Q: The target is a bacterial XRE-family DNA-binding transcriptional regulator: MKDYSILKNNFGLHIKKIREAKGFSLLEVDRRCDLDESNISKIENGKVNIQLSTIFELAKGLGVEPKELLDFEI

The starting nanobody, numbered sequentially, is: QLQLVESGGGLVQAGGSMRLSCAASGTIDDLLLGWHRQAPGKQRELVAKILGELEVYDDSVKGRFTISRDNTKNTVYLQMNSLKVEDTAVYYCAAIDFSEGFEQYWGQGTQVTVSS

The predicted pose of the binder on its target:
Amino acid sequence: MKDYSILKNNFGLHIKKIREAKGFSLLEVDRRCDLDESNISKIENGKVNIQLSTIFELAKGLGVEPKELLDFEI
Amino acid sequence: QLQLVESGGGLVQAGGSMRLSCAASGTIDDLLLGWHRQAPGKQRELVAKILGELEVYDDSVKGRFTISRDNTKNTVYLQMNSLKVEDTAVYYCAAIDFSEGFEQYWGQGTQVTVSS
């Protein structure tokens, strides 16, 4: 049986890596898109499921192309 | 739960074209869908993926392969043009559902053999 929490955690770590590489705080990402600090933190820590639209909002907030967020693997 | 079944593989001459299909047992509207391939003795590698209207391709297939979807048929496609012997592999359909715990689904694979 696959452990699906691993993939969610890997996605969150990928998001966090991008944010930290750009030097953005959670608040700075919040200011750039329609996701708040708490929601971004939960995503980075693998605590929530997300919708299709959340991918595009994260890309907006992080200042990257959406395809960069899909560059994660298990 | 979600089942994926690939079809359309076979033998094709280099320079030729082939279209793969992946039929899903349920709705694909909000899934990250993709094609991967595994050549003999190699690790499985990404070929292409699609999320909504966003398409992402491995550099080795850009300009030659096109991923597409038909949500009314719950089917994802891979149009492969200008095929090379290096494209010989088993091709797998994959799906990720971000809304359902990032659950990942794989098909059984379809063989594509490109002869020179």
């Amino acid at each position: 049986m696959k452990d699906y929490s691993i993939l969610k955690n890997n996605f969150g770590l990928h998001i966090k890596k991008i944010r930290e590489a750009k030097g953005f705080s959670l608040l700075e990402v919040d200011r750039r898109c329609d996701l708040d600090e708490s929601n971004i933190s939960k995503i980075e820590n693998g605590k929530v499921n997300i919708q299709l639209s959340t991918i595009f909002e994260l890309a907006k907030g992080l200042g990257v192309e959406p395809k960069e967020l899909l560059d994660f693997e298990i | 739960q979600l089942q994926l079944v690939e079809s359309g593989g076979g033998l094709v001459q280099a320079g030729g074209s082939m279209r793969l299909s992946c039929a899903a047992s349920g709705t694909i509207d909000d899934l990250l869908l993709g094609w991967h391939r595994q050549a003999p003795g190699k690790q499985r590698e990404l070929v292409a993926k699609i999320l909504g209207e966003l398409e992402v391709y491995d550099d080795s297939v850009k300009g030659r392969f096109t991923i597409s979807r038909d949500n009314t048929k719950n089917t994802v496609y891979l149009q492969m043009n200008s095929l090379k012997v290096e494209d010989t592999a088993v091709y797998y359909c994959a799906a990720i559902d971000f809304s359902e715990g990032f659950e990942q689904y794989w098909g059984q694979g379809t063989q594509v053999t490109v002869s020179s």

A: All structures and binding outcomes here are computed predictions, not measurements.

Q: I'm planning to introduce V56K, F98L, E100A and E103P. What happens to binding?

A: Predicted binding decreases sharply. The mutant has no reliable pose, so its contacts are unknown. Binder Val56 rests against target Lys67, where another lysine might be repelled, but no single mutation can be blamed.

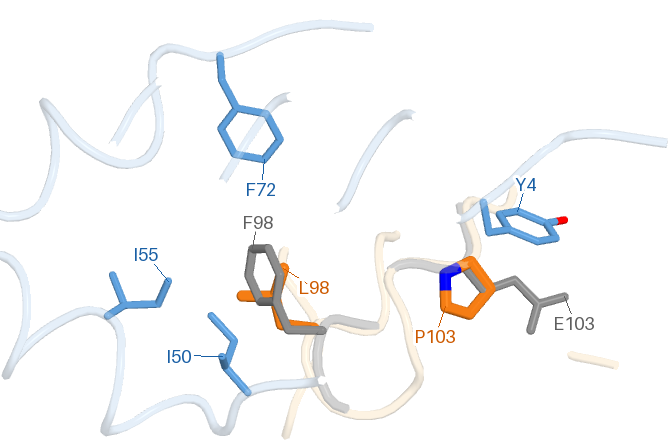
F98L and E103P overlaid on the earlier pose near target Tyr4, Ile50 and Phe72, with old side chains gray, new ones orange and target residues blue. Each close-up shows one of several predicted models, with close polar atoms joined by dashes; the description keeps to bonds found in a majority of the models.

Q: What happens if we go with V56I, S99A and Q104L?

A: Predicted binding improves, making this the current lead. Binder Ile56 keeps target Lys67 and adds Leu70, while Leu104 settles against target Leu7, which glutamine only grazed. Ala99 retains the hydrogen bonds to target Asn49 and Ile50, since they use its backbone. Extra hydrophobic contact plausibly explains the gain.

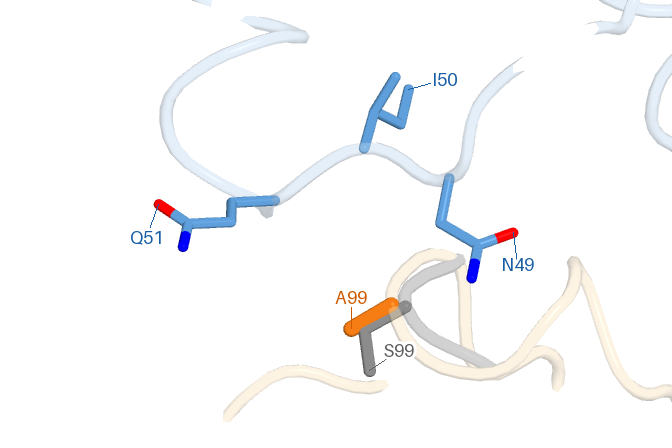
S99A beside target Asn49, Ile50 and Gln51.

Q: How does binding shift, if at all, with L51E, L54N and L104I?

A: It shifts far downward in the prediction, with no dependable pose. In the current lead, CDR2's Leu51 meets target Leu52, Ile55 and Leu70, and its Leu54 meets target Pro66 and Lys67. Polar replacements probably suit this largely greasy patch poorly.

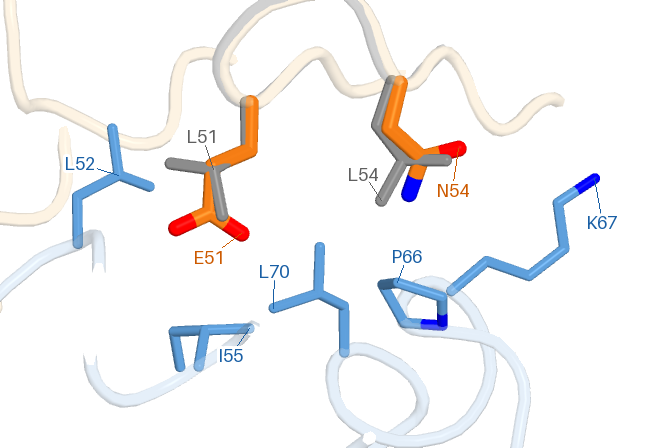
L51E and L54N overlaid on the earlier pose near target Leu52, Pro66 and Leu70.

Q: Suppose I introduce F98Y and F102I. What happens?

A: Modelled binding drops steeply, and the mutant cannot be placed with confidence. Binder Phe98 lies against target Ile50 and Ile55, and Phe102 against target Leu7, Lys8, Phe11 and Ile50. Burying a hydroxyl at 98 or losing the broad ring at 102 could each be costly.

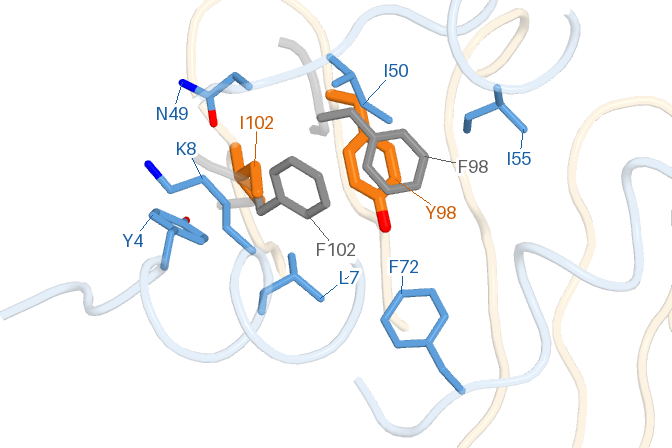
F98Y and F102I near target Leu7, Lys8, Ile50 and Ile55.

Q: What if we go with L51F, I96V, E100I and L104Y?

A: Predicted binding gets much weaker, leaving no trustworthy pose. Rings may crowd the sites of binder Leu51 and Leu104, while valine shortens Ile96, which touches target Leu7 and Ile74.

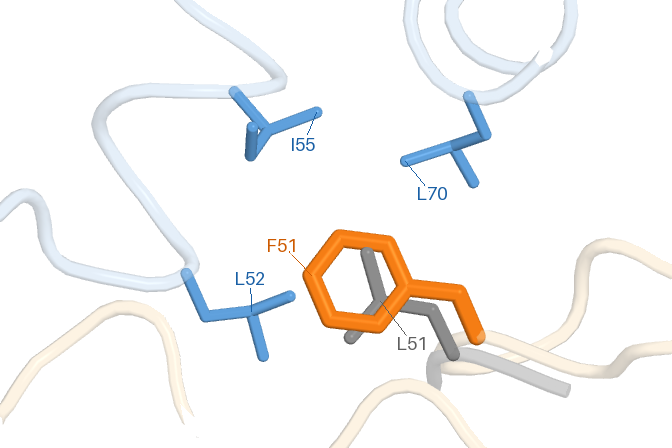
L51F among target Leu52, Ile55 and Leu70.

Q: Can you tell me how binding shifts with I96F and E103Y?

A: Sharply downward, by the prediction, and the pose is unresolved. Binder Glu103 contacts target Tyr4 and forms a salt bridge with Lys2, which tyrosine cannot replace. Phenylalanine may also be too bulky at 96.

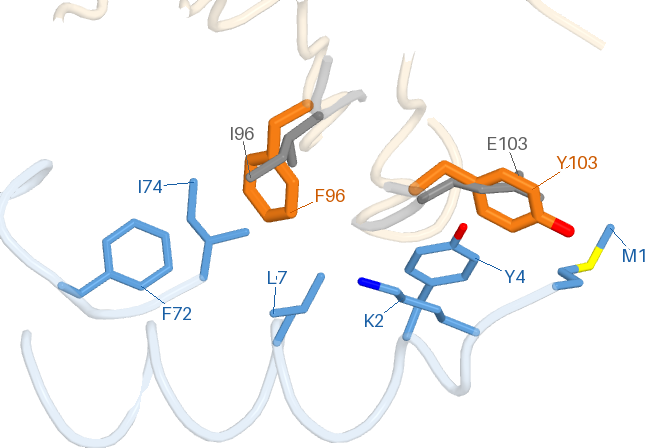
I96F and E103Y near target Lys2, Tyr4, Leu7 and Ile74.

Q: I'm planning K49V, L51F, F102I and L104F. What happens?

A: Computed binding decreases greatly, with no credible pose. Valine cannot reproduce binder Lys49's hydrogen bond to the backbone of target Leu70. L51F and F102I both recur from earlier large losses, though neither is tested alone.

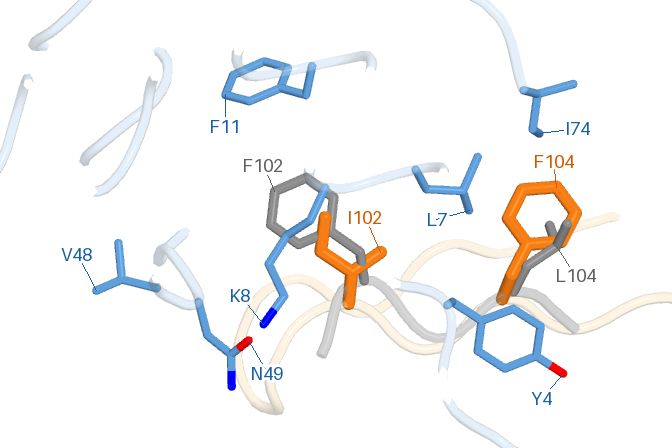
F102I and L104F overlaid on the earlier pose near target Tyr4, Leu7 and Phe11.

Q: What happens with K49F, I56M and G101T?

A: Binding is predicted to weaken greatly. Binder Phe49 touches target Lys67 and Leu70 but loses the hydrogen bond, Met56 loses target Leu70, and Thr101 drops glycine's backbone bond to target Asn49. The binder's Leu51, Leu54 and Leu104 also shed contacts, and gains at Phe98 and Glu100 apparently cannot compensate.

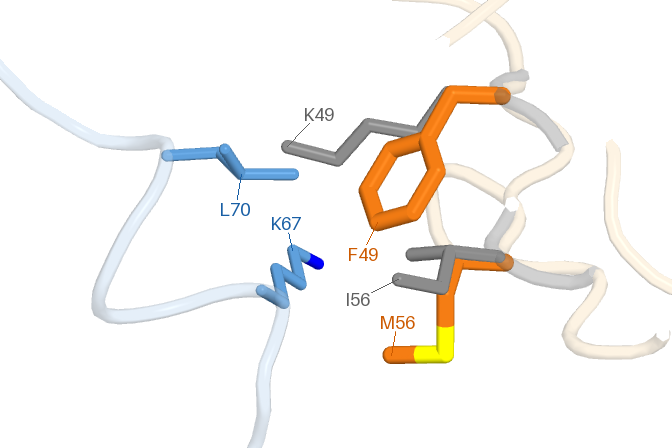
K49F and I56M near target Lys67 and Leu70, with the old binder overlaid on the new pose.

Q: Does binding shift with L51W and F98N?

A: Predicted binding shifts far downward, without a convincing pose. Tryptophan may overfill binder Leu51's site, and asparagine offers target Ile50 and Ile55 little hydrophobic surface.

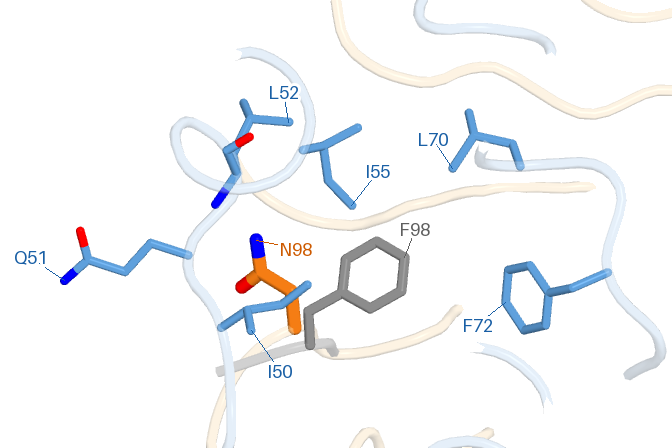
F98N overlaid on the earlier pose near target Ile50, Ile55 and Phe72.

Q: Say I introduce E53D, E100A, E103P and L104I. What happens?

A: Predicted binding stays about level, so the current lead stands. Binder positions 53 and 100 contribute little contact before or after. Pro103 gives up target Lys2 and Tyr4, and Ile104 trades target Leu7 for Ile74. The salt bridge therefore looks dispensable.

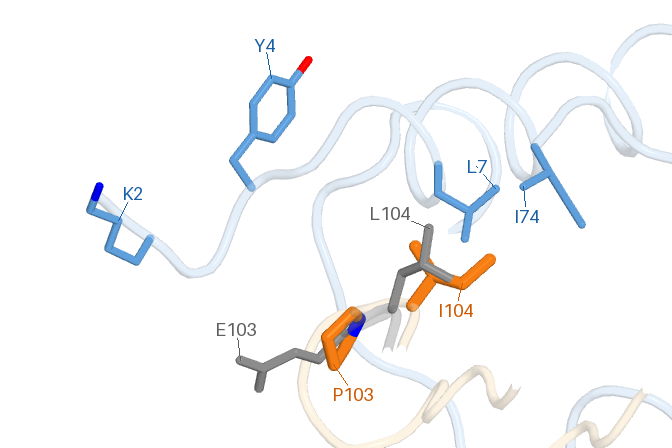
L104I and E103P near target Lys2, Tyr4, Leu7 and Ile74.

Q: What if we go with A99W and L104F?

A: Modelled binding gets far weaker, and no reliable pose emerges. Binder Ala99's backbone sits against target Asn49 and Ile50, perhaps leaving no room for tryptophan. A ring at 104 could also fit poorly beside target Leu7.

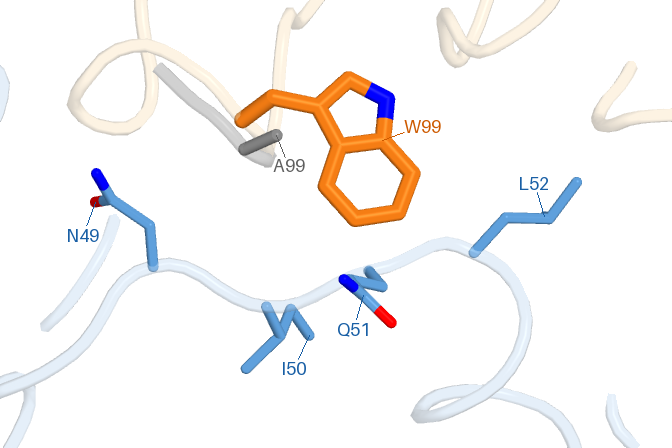
A99W beside target Asn49, Ile50 and Gln51.

Q: How does binding shift, if at all, with D29G and F98L?

A: It shifts upward in the prediction, and this becomes the current lead. Binder position 29 has no lasting contact either way. Leu98 keeps its backbone bond and packing with target Ile50, but both it and binder Leu51 lose target Ile55. The contacts don't explain the gain.

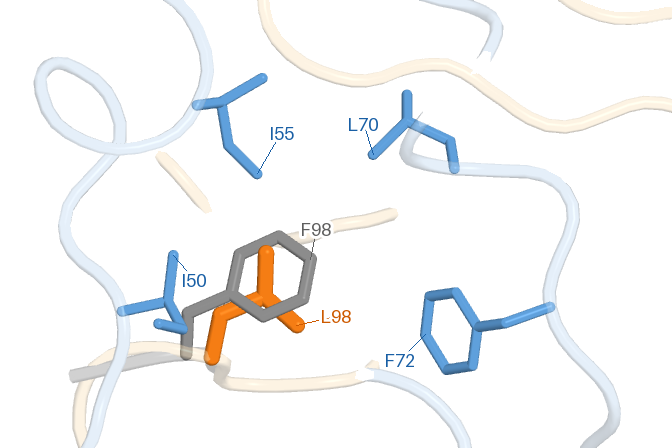
F98L near target Ile50, Ile55 and Phe72.

Q: I'm planning I56D, L98F and L104M. What happens?

A: Predicted binding decreases. Binder Phe98 adds target Phe72 and Met104 adds target Ile74, but Asp56 loses target Lys67 and Leu70, and binder Leu54 also leaves Leu70. Position 56 seems to need hydrophobic contact more than a charge opposite the lysine's.

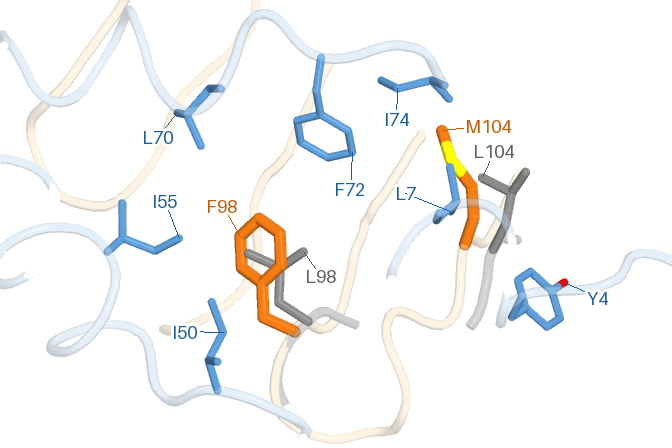
L98F and L104M near target Leu7, Ile50, Phe72 and Ile74.

Q: And if we go with L98F and A99S?

A: Computed binding gets weaker. Both reversions keep their backbone bonds, and binder Phe98 and Leu51 regain target Ile55. However, binder Leu54 loses target Leu70, and binder Leu32 moves from target Phe72 to Leu70. Leucine may fit better than phenylalanine at 98, though no mutant isolates that swap.

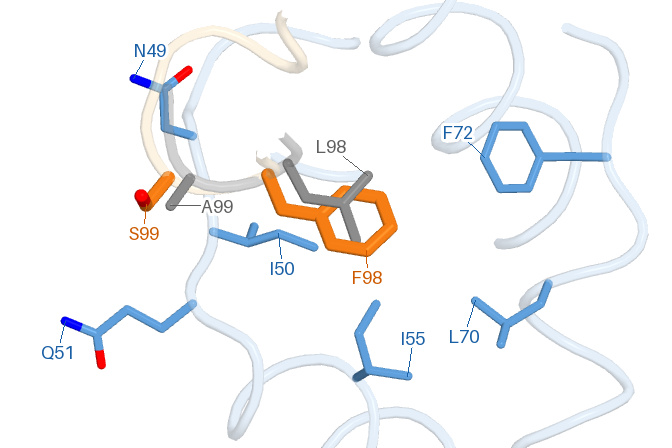
L98F and A99S near target Asn49, Ile50 and Ile55.

Q: Can you tell me how binding shifts with G52A and E100D?

A: Upward, by the prediction, so both join the current lead. Binder Ala52 reaches the target's Leu52, which glycine did not, and binder Leu98 picks up target Ile55. Asp100, like glutamate, only brushes target Asn49, making the added methyl the likelier cause.

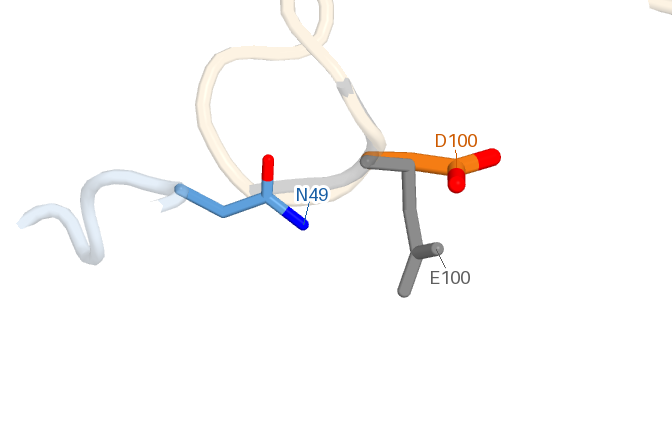
E100D beside target Asn49.

Q: Suppose I introduce L51Y and F102V. What happens?

A: Predicted binding falls steeply, with the pose uncertain. Valine probably cannot span binder Phe102's site, which now includes target Phe72, and tyrosine again puts a ring where Leu51 fits among aliphatic side chains.

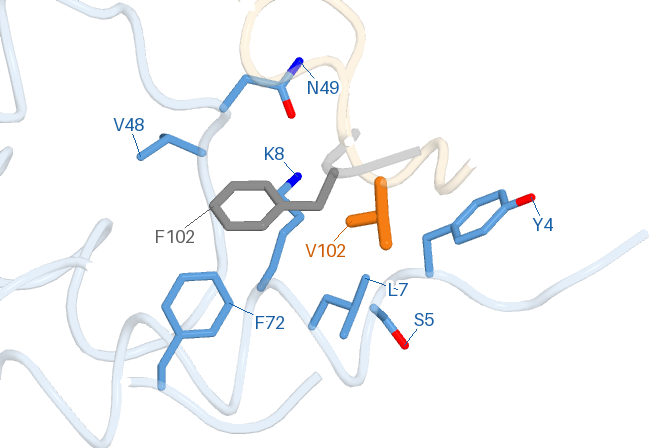
F102V overlaid on the earlier pose near target Leu7, Lys8 and Phe72.

Q: What happens with E53M, L98H, G101F and L104Y?

A: Modelled binding gets much weaker, with no dependable placement. Histidine brings polarity toward target Ile50 and Ile55, and replacing binder Gly101 may distort the backbone that bonds to target Asn49.

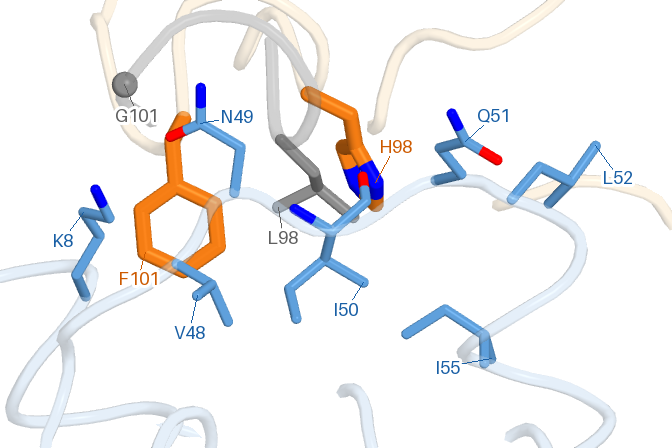
G101F and L98H overlaid on the earlier pose near target Asn49, Ile50 and Ile55.

Q: How does binding shift, if at all, with E55I, I96L, L98M and D100A?

A: Predicted binding shifts upward, making this the current lead. Binder Leu96 switches from target Ile74 to Phe72, which binder Phe102 releases. Met98 holds target Ile50 but loses the target's Ile55. Binder positions 55 and 100 still only skim the surface. Removing two negative charges might help, but the contacts give no clear explanation.

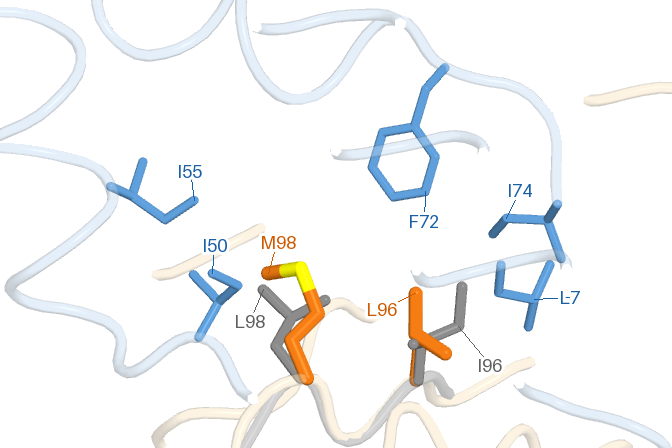
L98M and I96L near target Ile50, Ile55, Phe72 and Ile74.

Q: Which design is best overall?

A: That last mutant, predicted to bind far better than the start and with a confident interface: QLQLVESGGGLVQAGGSMRLSCAASGTIGDLLLGWHRQAPGKQRELVAKILAELIIYDDSVKGRFTISRDNTKNTVYLQMNSLKVEDTAVYYCAALDMAAGFELYWGQGTQVTVSS

It carries D29G, G52A, E55I, V56I, I96L, F98M, S99A, E100A and Q104L.

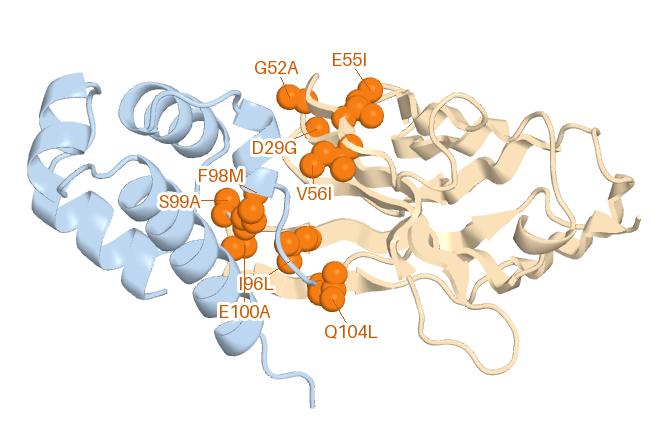
The final complex, with the target pale blue, the binder pale orange and side chains that differ from the start as orange spheres.

Q: What does this target want from a binder?

A: The predictions favor moderately sized hydrophobic side chains around hydrogen bonds to the target's backbone, though grouped mutations leave individual credit uncertain.

In CDR2, that means Leu51, Ala52, Leu54 and Ile56 covering the target's Leu52, Phe56, Pro66, Lys67 and Leu70, with binder Lys49 bonding to the backbone of target Leu70 and Phe72. In CDR3, it means leucine or methionine at 98, a small residue at 99 and glycine at 101 along target Asn49 and Ile50. Binder Leu96 meets target Phe72, while binder Phe102 and Leu104 cover the target helix around Leu7.

The predictions disfavor charge at binder positions 51 and 56, polar side chains at 98, shrinking Phe102, and aromatic rings at 51, 96, 99, 101 or 104.